The target is an NlpC/P60 domain-containing protein from Pseudomonas.

Target sequence: MHRLLQSARQLVGTPYRWGGTSAKTGFDCSGLLVYLFRKEIGLELPRTTRSMIHQKHRQVPRHALKPGDAVFFSHNGGARVSHVGLYLGDDRFIHAPRSGKTVRIDSLSNSYWDRNFTTARRFRH

Starting binder sequence: NRGLTPDEKEAAEALIISAVREDFFEIAEEARKRGASPAQIRRLRAYLKSQLNALNAALEVKFNQ

Predicted structure:
């Protein structure tokens, strides 16, 4: 877990790239998690956010988030997830937001992220 | 978007783009399941990427970086 979080923080500034799963070329939101979990945990996650969440046996409620949890968001408050980040603790998560931006840390204290938070998963302790 | 802070606006833009990206992944996967060749999938992905880039650029210009 510590290496997962440390590796994630070292990726701040990496360019966003649609379809990306590489630190050298960039990531999209789910590609960042695919890369990190493969590299640091040895776990192969599904490529899309929607495929990741059908593993419902590890659902985590908002108030029980721990560092290393995957946090999922929906556009416009819907039930269909589309975006994912890695929780760092203290309401902070790391993610690749969109083209023209870089991997960055944002906060669930931001009301838009907060109200569009949909679910979380704990893939490994 | 008078009621959104700059940070909230960026969050909204990221979620809009991510929703479209996920839909585009599903479109490409459906084409593959229906028998599209690897070359057809590459062309479809290139087209979908261009559409996503146009949307992203439109969001960037509209919000006046």
């Amino acid at each position: 877990m510590h290496r997962l979080l440390q590796s994630a923080r070292q990726l701040v500034g990496t360019p966003y790239r649609w379809g990306g799963t590489s630190a050298k070329t960039g990531f999209d939101c789910s590609g960042l998690l695919v890369y990190l979990f493969r590299k640091e945990i040895g776990l192969e996650l599904p490529r899309t956010t929607r495929s990741m969440i059908h593993q419902k046996h590890r659902q985590v409620p908002r108030h029980a988030l721990k560092p290393g949890d995957a946090v999922f968001f929906s556009h416009n408050g819907g039930a269909r997830v589309s975006h994912v980040g890695l929780y760092l603790g203290d309401d902070r998560f790391i993610h690749a937001p969109r083209s023209g931006k870089t991997v960055r840390i944002d906060s669930l204290s931001n009301s838009y992220w907060d109200r569009n938070f949909t679910t979380a998963r704990r893939f490994r302790h | 978007n008078r009621g959104l802070t700059p940070d909230e606006k960026e969050a909204a833009e990221a979620l809009i783009i991510s929703a479209v990206r996920e839909d585009f992944f599903e479109i490409a996967e459906e084409a593959r399941k229906r028998g599209a060749s690897p070359a057809q999938i590459r062309r479809l992905r290139a087209y979908l990427k261009s559409q996503l880039n146009a949307l992203n650029a439109a969001l960037e210009v509209k919000f006046n970086q």

All structures and outcomes here are computed predictions, with nothing measured in a laboratory.

## Trial 1

Q: What does E8L+A19L, in binder helix 1, do to the starting design?

A: It scores far below it. Originally, E8 hydrogen-bonds to target S111 and touches target Y112, while A19 rests against target H75. The variant cannot be placed reliably, so its contacts offer no explanation.

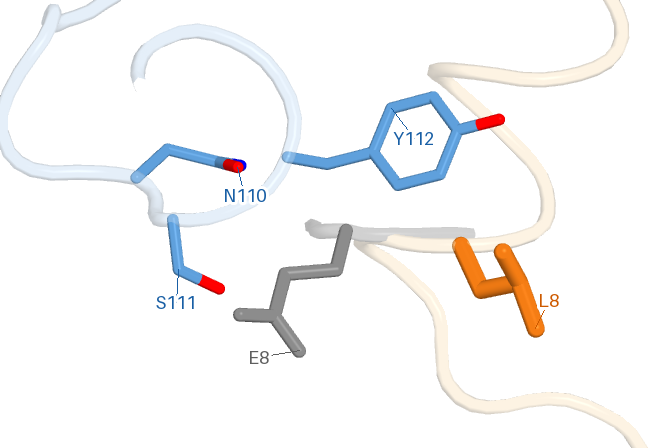
E8L, overlaid on the earlier pose, near target N110, S111 and Y112 (old side chain gray, new orange, target blue). The close-ups each come from a single predicted structure, whose polar contacts are dashed; the description keeps to bonds found in a majority of the models.

## Trial 2

Q: How does L15F, in helix 1, fare?

A: It is predicted to be deleterious. L15 nestles among target H75, H83, Y112, W113 and N116. A rigid ring may fit poorly there, though the variant's position is too uncertain to tell.

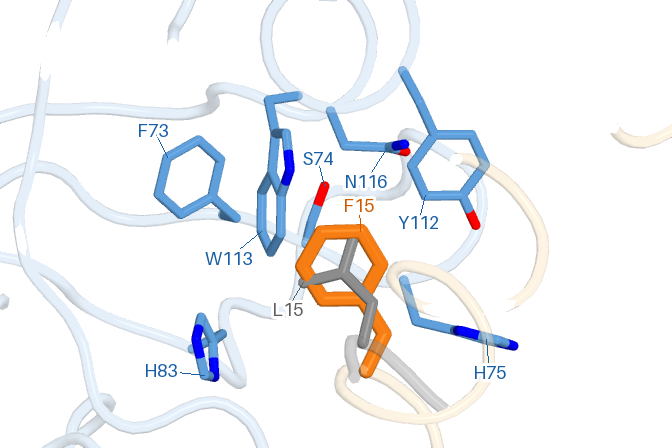
L15F among target F73, H75, H83, Y112 and W113.

## Trial 3

Q: What follows from E13M, in helix 1?

A: The modelled interface improves greatly, and this becomes the working design. Methionine keeps the packing against target R98 but gives up the salt bridge. Binder E10 now pairs with that arginine instead of target R104, so the arginine may benefit from having both nonpolar cover and a charge partner.

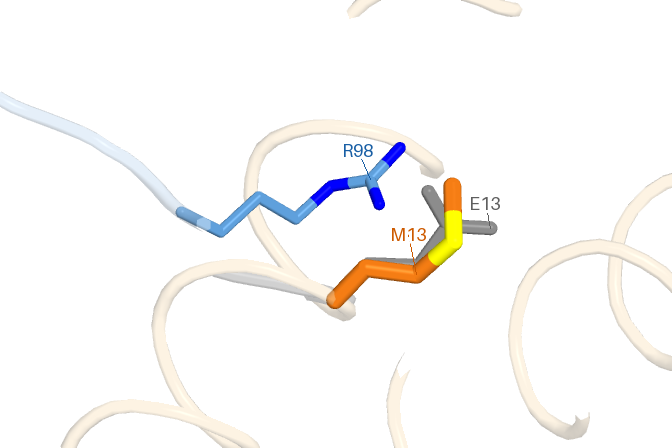
E13M beside target R98.

## Trial 4

Q: What happens with A12F+L52F, one replacement in each helix?

A: The pair is expected to reduce affinity sharply. Position 12 still touches target Y112, and F52 reaches target Y16 as well as W18. The added contacts do not explain the decline, though either ring may crowd its site.

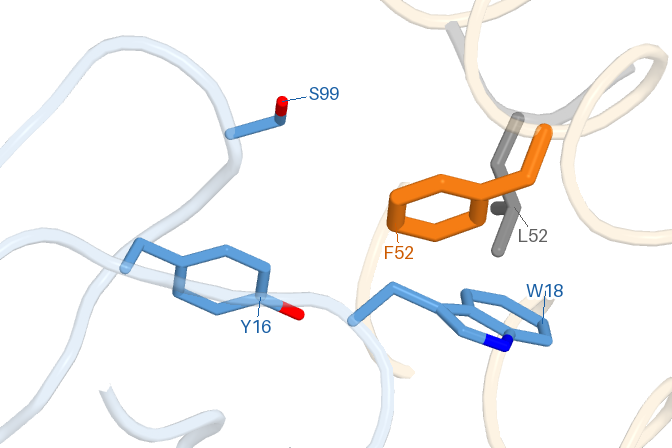
L52F near target Y16, W18 and S99.

## Trial 5

Q: How does A19E+A28L, in helix 1, compare?

A: It scores above the working design and replaces it. E19 hydrogen-bonds to target H75, which alanine only grazed, while binder L28 and R45 gain contact with target W18. Together these may outweigh the loss of binder R21's bonds to target D28 and S30.

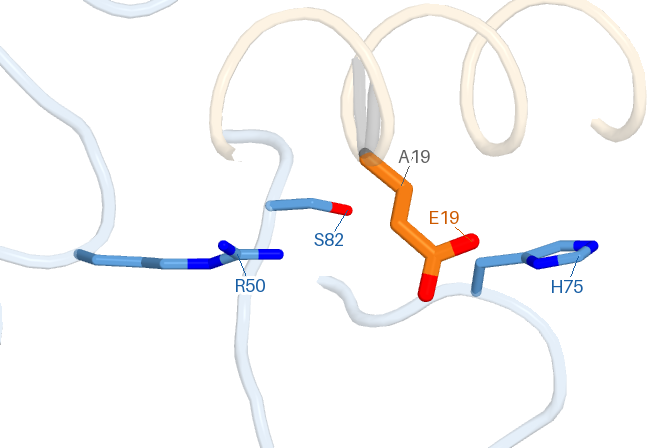
A19E near target R50, H75 and S82.

## Trial 6

Q: What is the effect of L4P, in the loop before helix 1?

A: The variant is predicted to bind more weakly. L4 only brushes target Y112 and R115, and proline makes no lasting contact. So small a difference explains little, although proline might constrain the backbone unfavorably.

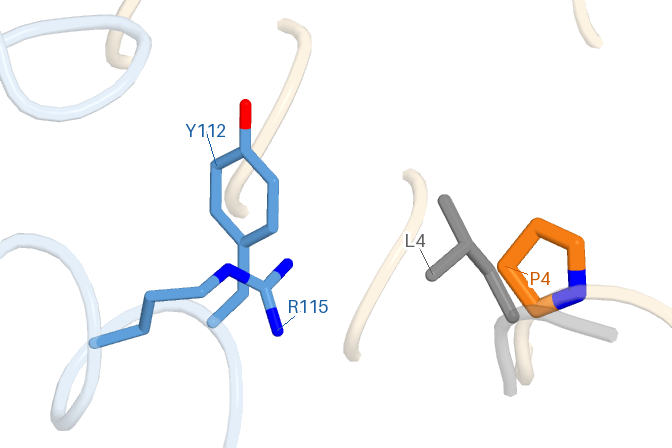
L4P near target Y112 and R115.

## Trial 7

Q: What does A14E do in helix 1?

A: The modelled interface deteriorates severely. A14 sits against target P97 and W113. Glutamate adds a salt bridge to target R104 but approaches the acidic target D106, and binder S18 loses its hydrogen bond to target H83. This snug site probably accommodates a long, charged side chain poorly.

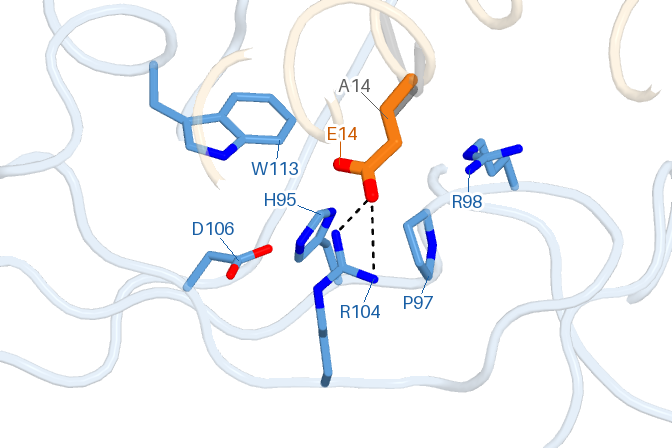
A14E among target P97, R104, D106 and W113.

## Trial 8

Q: How does I17L+L52S, spanning both helices, turn out?

A: It is predicted to be beneficial, and both replacements join the working design. Position 17 stays against target R98, while serine adds a hydrogen bond to target W18. Binder R21 regains its salt bridge to target D28, and binder N53 bonds to target S99, although binder L28 and L48 leave the tryptophan. The polar contacts may explain the gain, but neither replacement is tested alone.

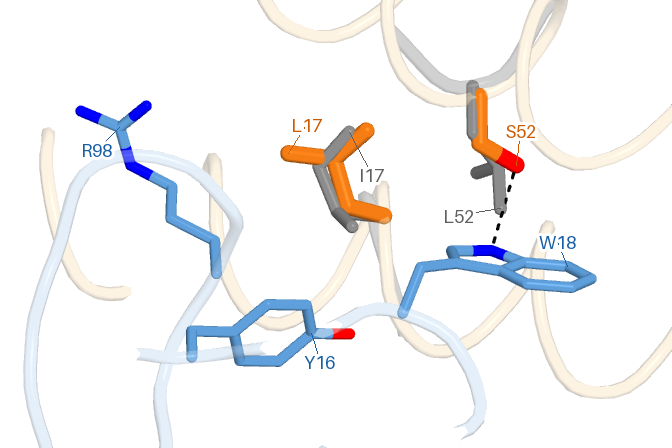
I17L+L52S with target Y16, W18 and R98.

## Trial 9

Q: What comes of A14V, in helix 1?

A: It is predicted to be neutral, so alanine stays. Valine retains contact with target P97 and W113 and reaches target H83 and R98. A little extra nonpolar bulk seems acceptable here.

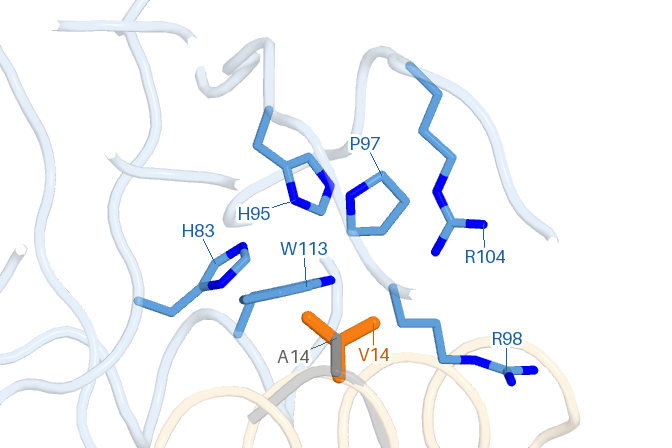
A14V among target H83, P97, R98 and W113.

## Trial 10

Q: Where does K49W+S52I, in helix 2, rank?

A: It scores below the working design. Both positions still touch target W18, and the lysine's charge near target R17 is gone. However, serine's hydrogen bond to the target tryptophan also disappears, which may be the greater cost.

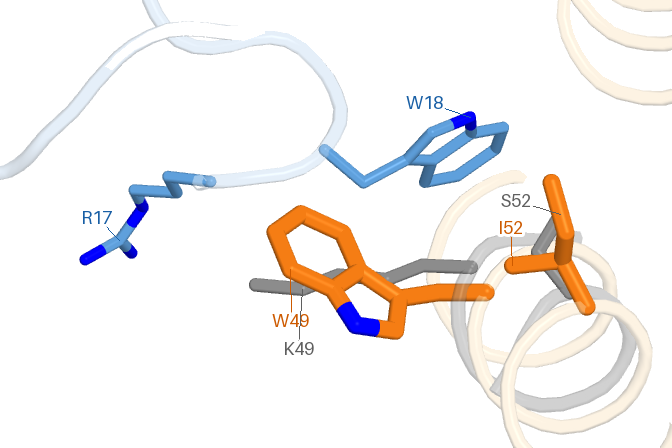
K49W+S52I beside target R17 and W18.

## Trial 11

Q: What results from E10R+N56D, which changes a charge on each helix?

A: Much weaker binding is predicted. Position 10 trades salt bridges with target R98 and K101 for likely repulsion from target R104. D56 forms a salt bridge with target R98 but loses asparagine's hydrogen bond to the backbone of target S99. Either replacement could be responsible.

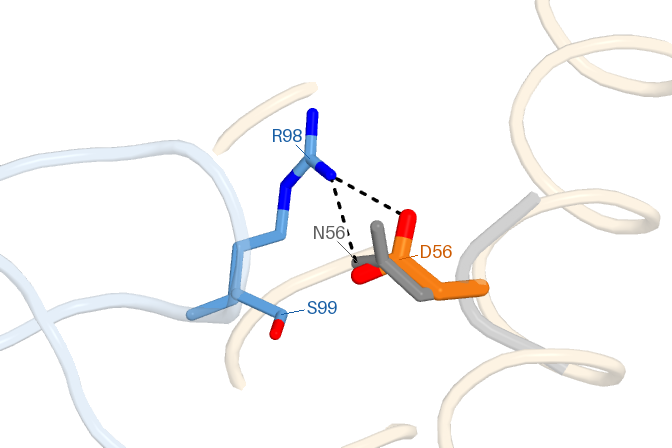
N56D beside target R98 and S99.

## Trial 12

Q: How does the binder respond to L15E+E19D, in helix 1?

A: Predicted affinity is about unchanged, and the pair is not kept. E15 loses some of leucine's packing but hydrogen-bonds to target H75, S82 and Y112. D19 exchanges a hydrogen bond to target H75 for a salt bridge to target R50. The gains plausibly offset the losses.

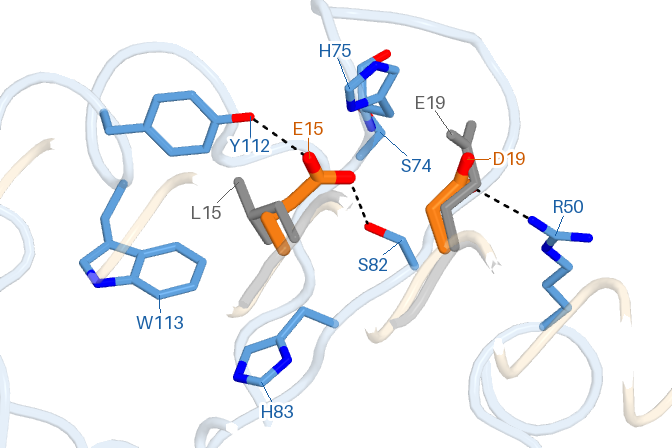
L15E+E19D with target R50, H75, S82 and Y112.

## Trial 13

Q: What about L15I+D23E, also in helix 1?

A: It scores level with the working design, which stays. Isoleucine preserves most of leucine's packing, though not with target H83. E23 keeps the salt bridge to target R50 and adds one to target R80, without evident net benefit.

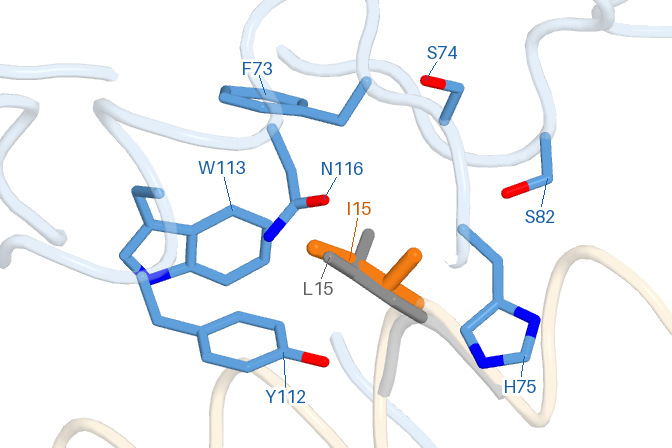
L15I among target F73, H75, Y112 and W113.

## Trial 14

Q: What does L17D+R21F do in the middle of helix 1?

A: It is predicted to be strongly deleterious. R21 forms a salt bridge with target D28 and hydrogen-bonds to target Y16 and the backbone of target S82. Phenylalanine still lies against target W18 but cannot supply those bonds, a likely cause. D17 stays beside target R98 without forming a salt bridge and may contribute too.

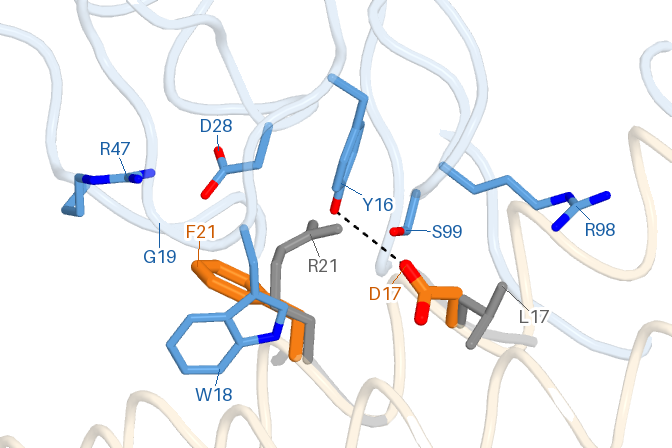
L17D+R21F with target Y16, W18, D28 and R98.

## Trial 15

Q: How does E19Q+R21A, in helix 1, perform?

A: A large drop in affinity is expected. Q19 loses the hydrogen bond to target H75. A21 makes a backbone hydrogen bond to target W18 but lacks arginine's polar network, and binder S52 separates from that tryptophan. Losses at both sites may matter.

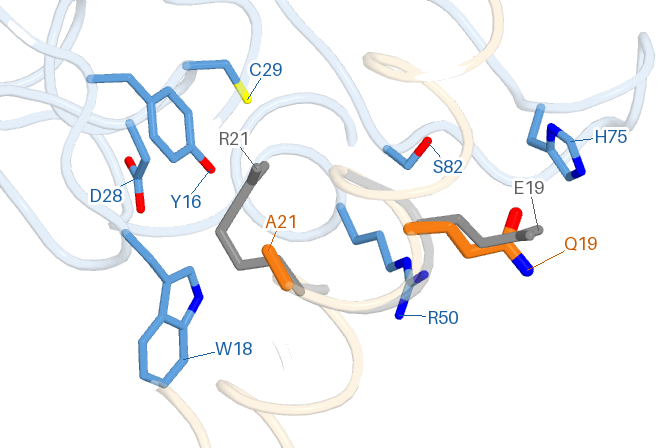
E19Q+R21A with target Y16, W18, D28, H75 and S82.

## Trial 16

Q: What is the outcome of F25D+K49M, across the two helices?

A: The modelled interface deteriorates. F25 lies against target W18, G19 and T48. Aspartate hydrogen-bonds to the tryptophan but gives up that packing and brings a like charge near target D28, both plausible costs. Position 49 remains against target W18, while binder S52 loses hold of it.

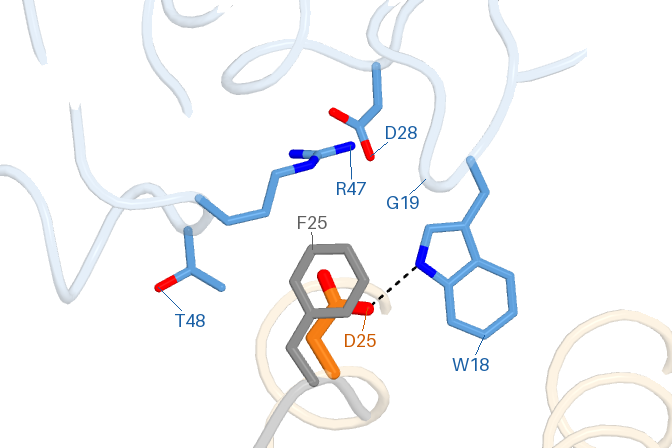
F25D near target W18, G19, D28 and T48.

## Trial 17

Q: How does R21V+E60Y, again one per helix, compare?

A: It scores far below the working design. Of arginine's contacts, valine keeps only the packing with target W18. Y60 merely skims target R98, where glutamate made a salt bridge. Losing both charge pairs probably matters, though their effects cannot be separated.

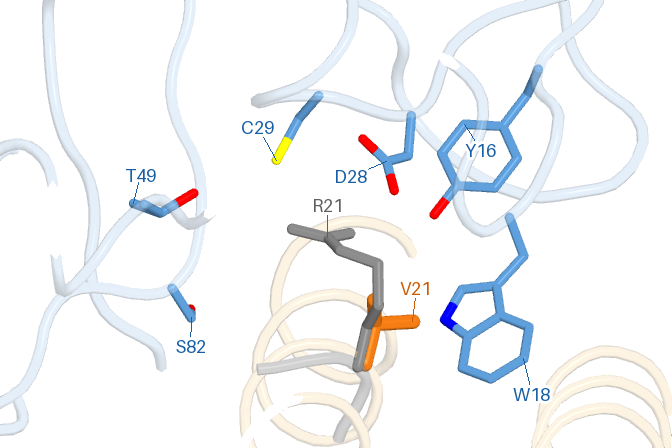
R21V near target Y16, W18, D28 and S82.

## Trial 18

Q: What does K49R change in helix 2?

A: The replacement is predicted to be neutral and is not adopted. Arginine rests on target W18 as lysine does, and its charge is no longer close to target R17. That proximity may therefore cost little.

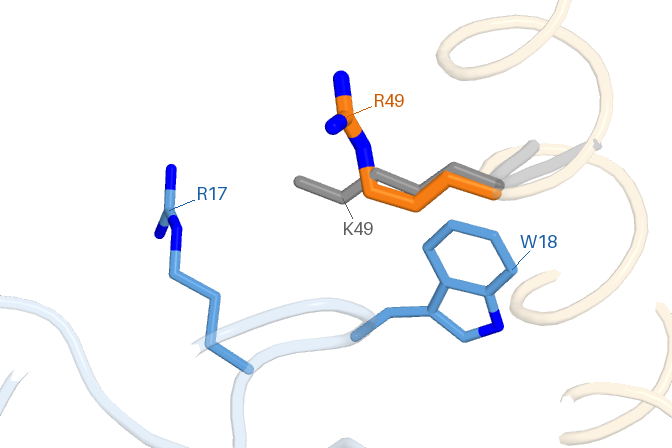
K49R beside target R17 and W18.

## What the target wants

The best design overall carries E13M+I17L+A19E+A28L+L52S and scores far above the start.

Final binder sequence: NRGLTPDEKEAAMALILSEVREDFFEILEEARKRGASPAQIRRLRAYLKSQSNALNAALEVKFNQ

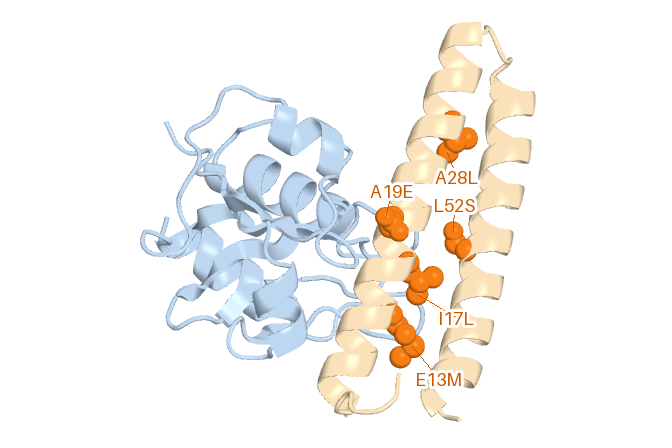
The final complex, with the target pale blue, the binder pale orange and side chains that differ from the start as orange spheres.

The predictions favor an interface carried by binder helix 1 and supported by helix 2. Around target R98, they favor nonpolar M13 and L17 flanked by acidic E10 and E60, with binder N56 supplying hydrogen bonds. E13M is the only gain traced to a single replacement.

Around target W18 and D28, the preferred combination is arginine at binder position 21, phenylalanine at 25 and a small hydrogen-bonding serine at 52, although this evidence comes from paired replacements. Binder position 14 suits alanine or valine, and 19 suits an acidic residue near target H75 and R50. Position 15 suits leucine, with isoleucine or glutamate tolerated in the pairs tried. Binder S18 bonds to target H83, and binder E22 and E26 engage target R50, but none of the three is varied.

The predictions disfavor proline at binder position 4, glutamate at 14 and phenylalanine at 15. Less directly, they argue against removing binder R21, placing bulky nonpolar groups at 52, and introducing a positive charge at 10 or a negative one at 25.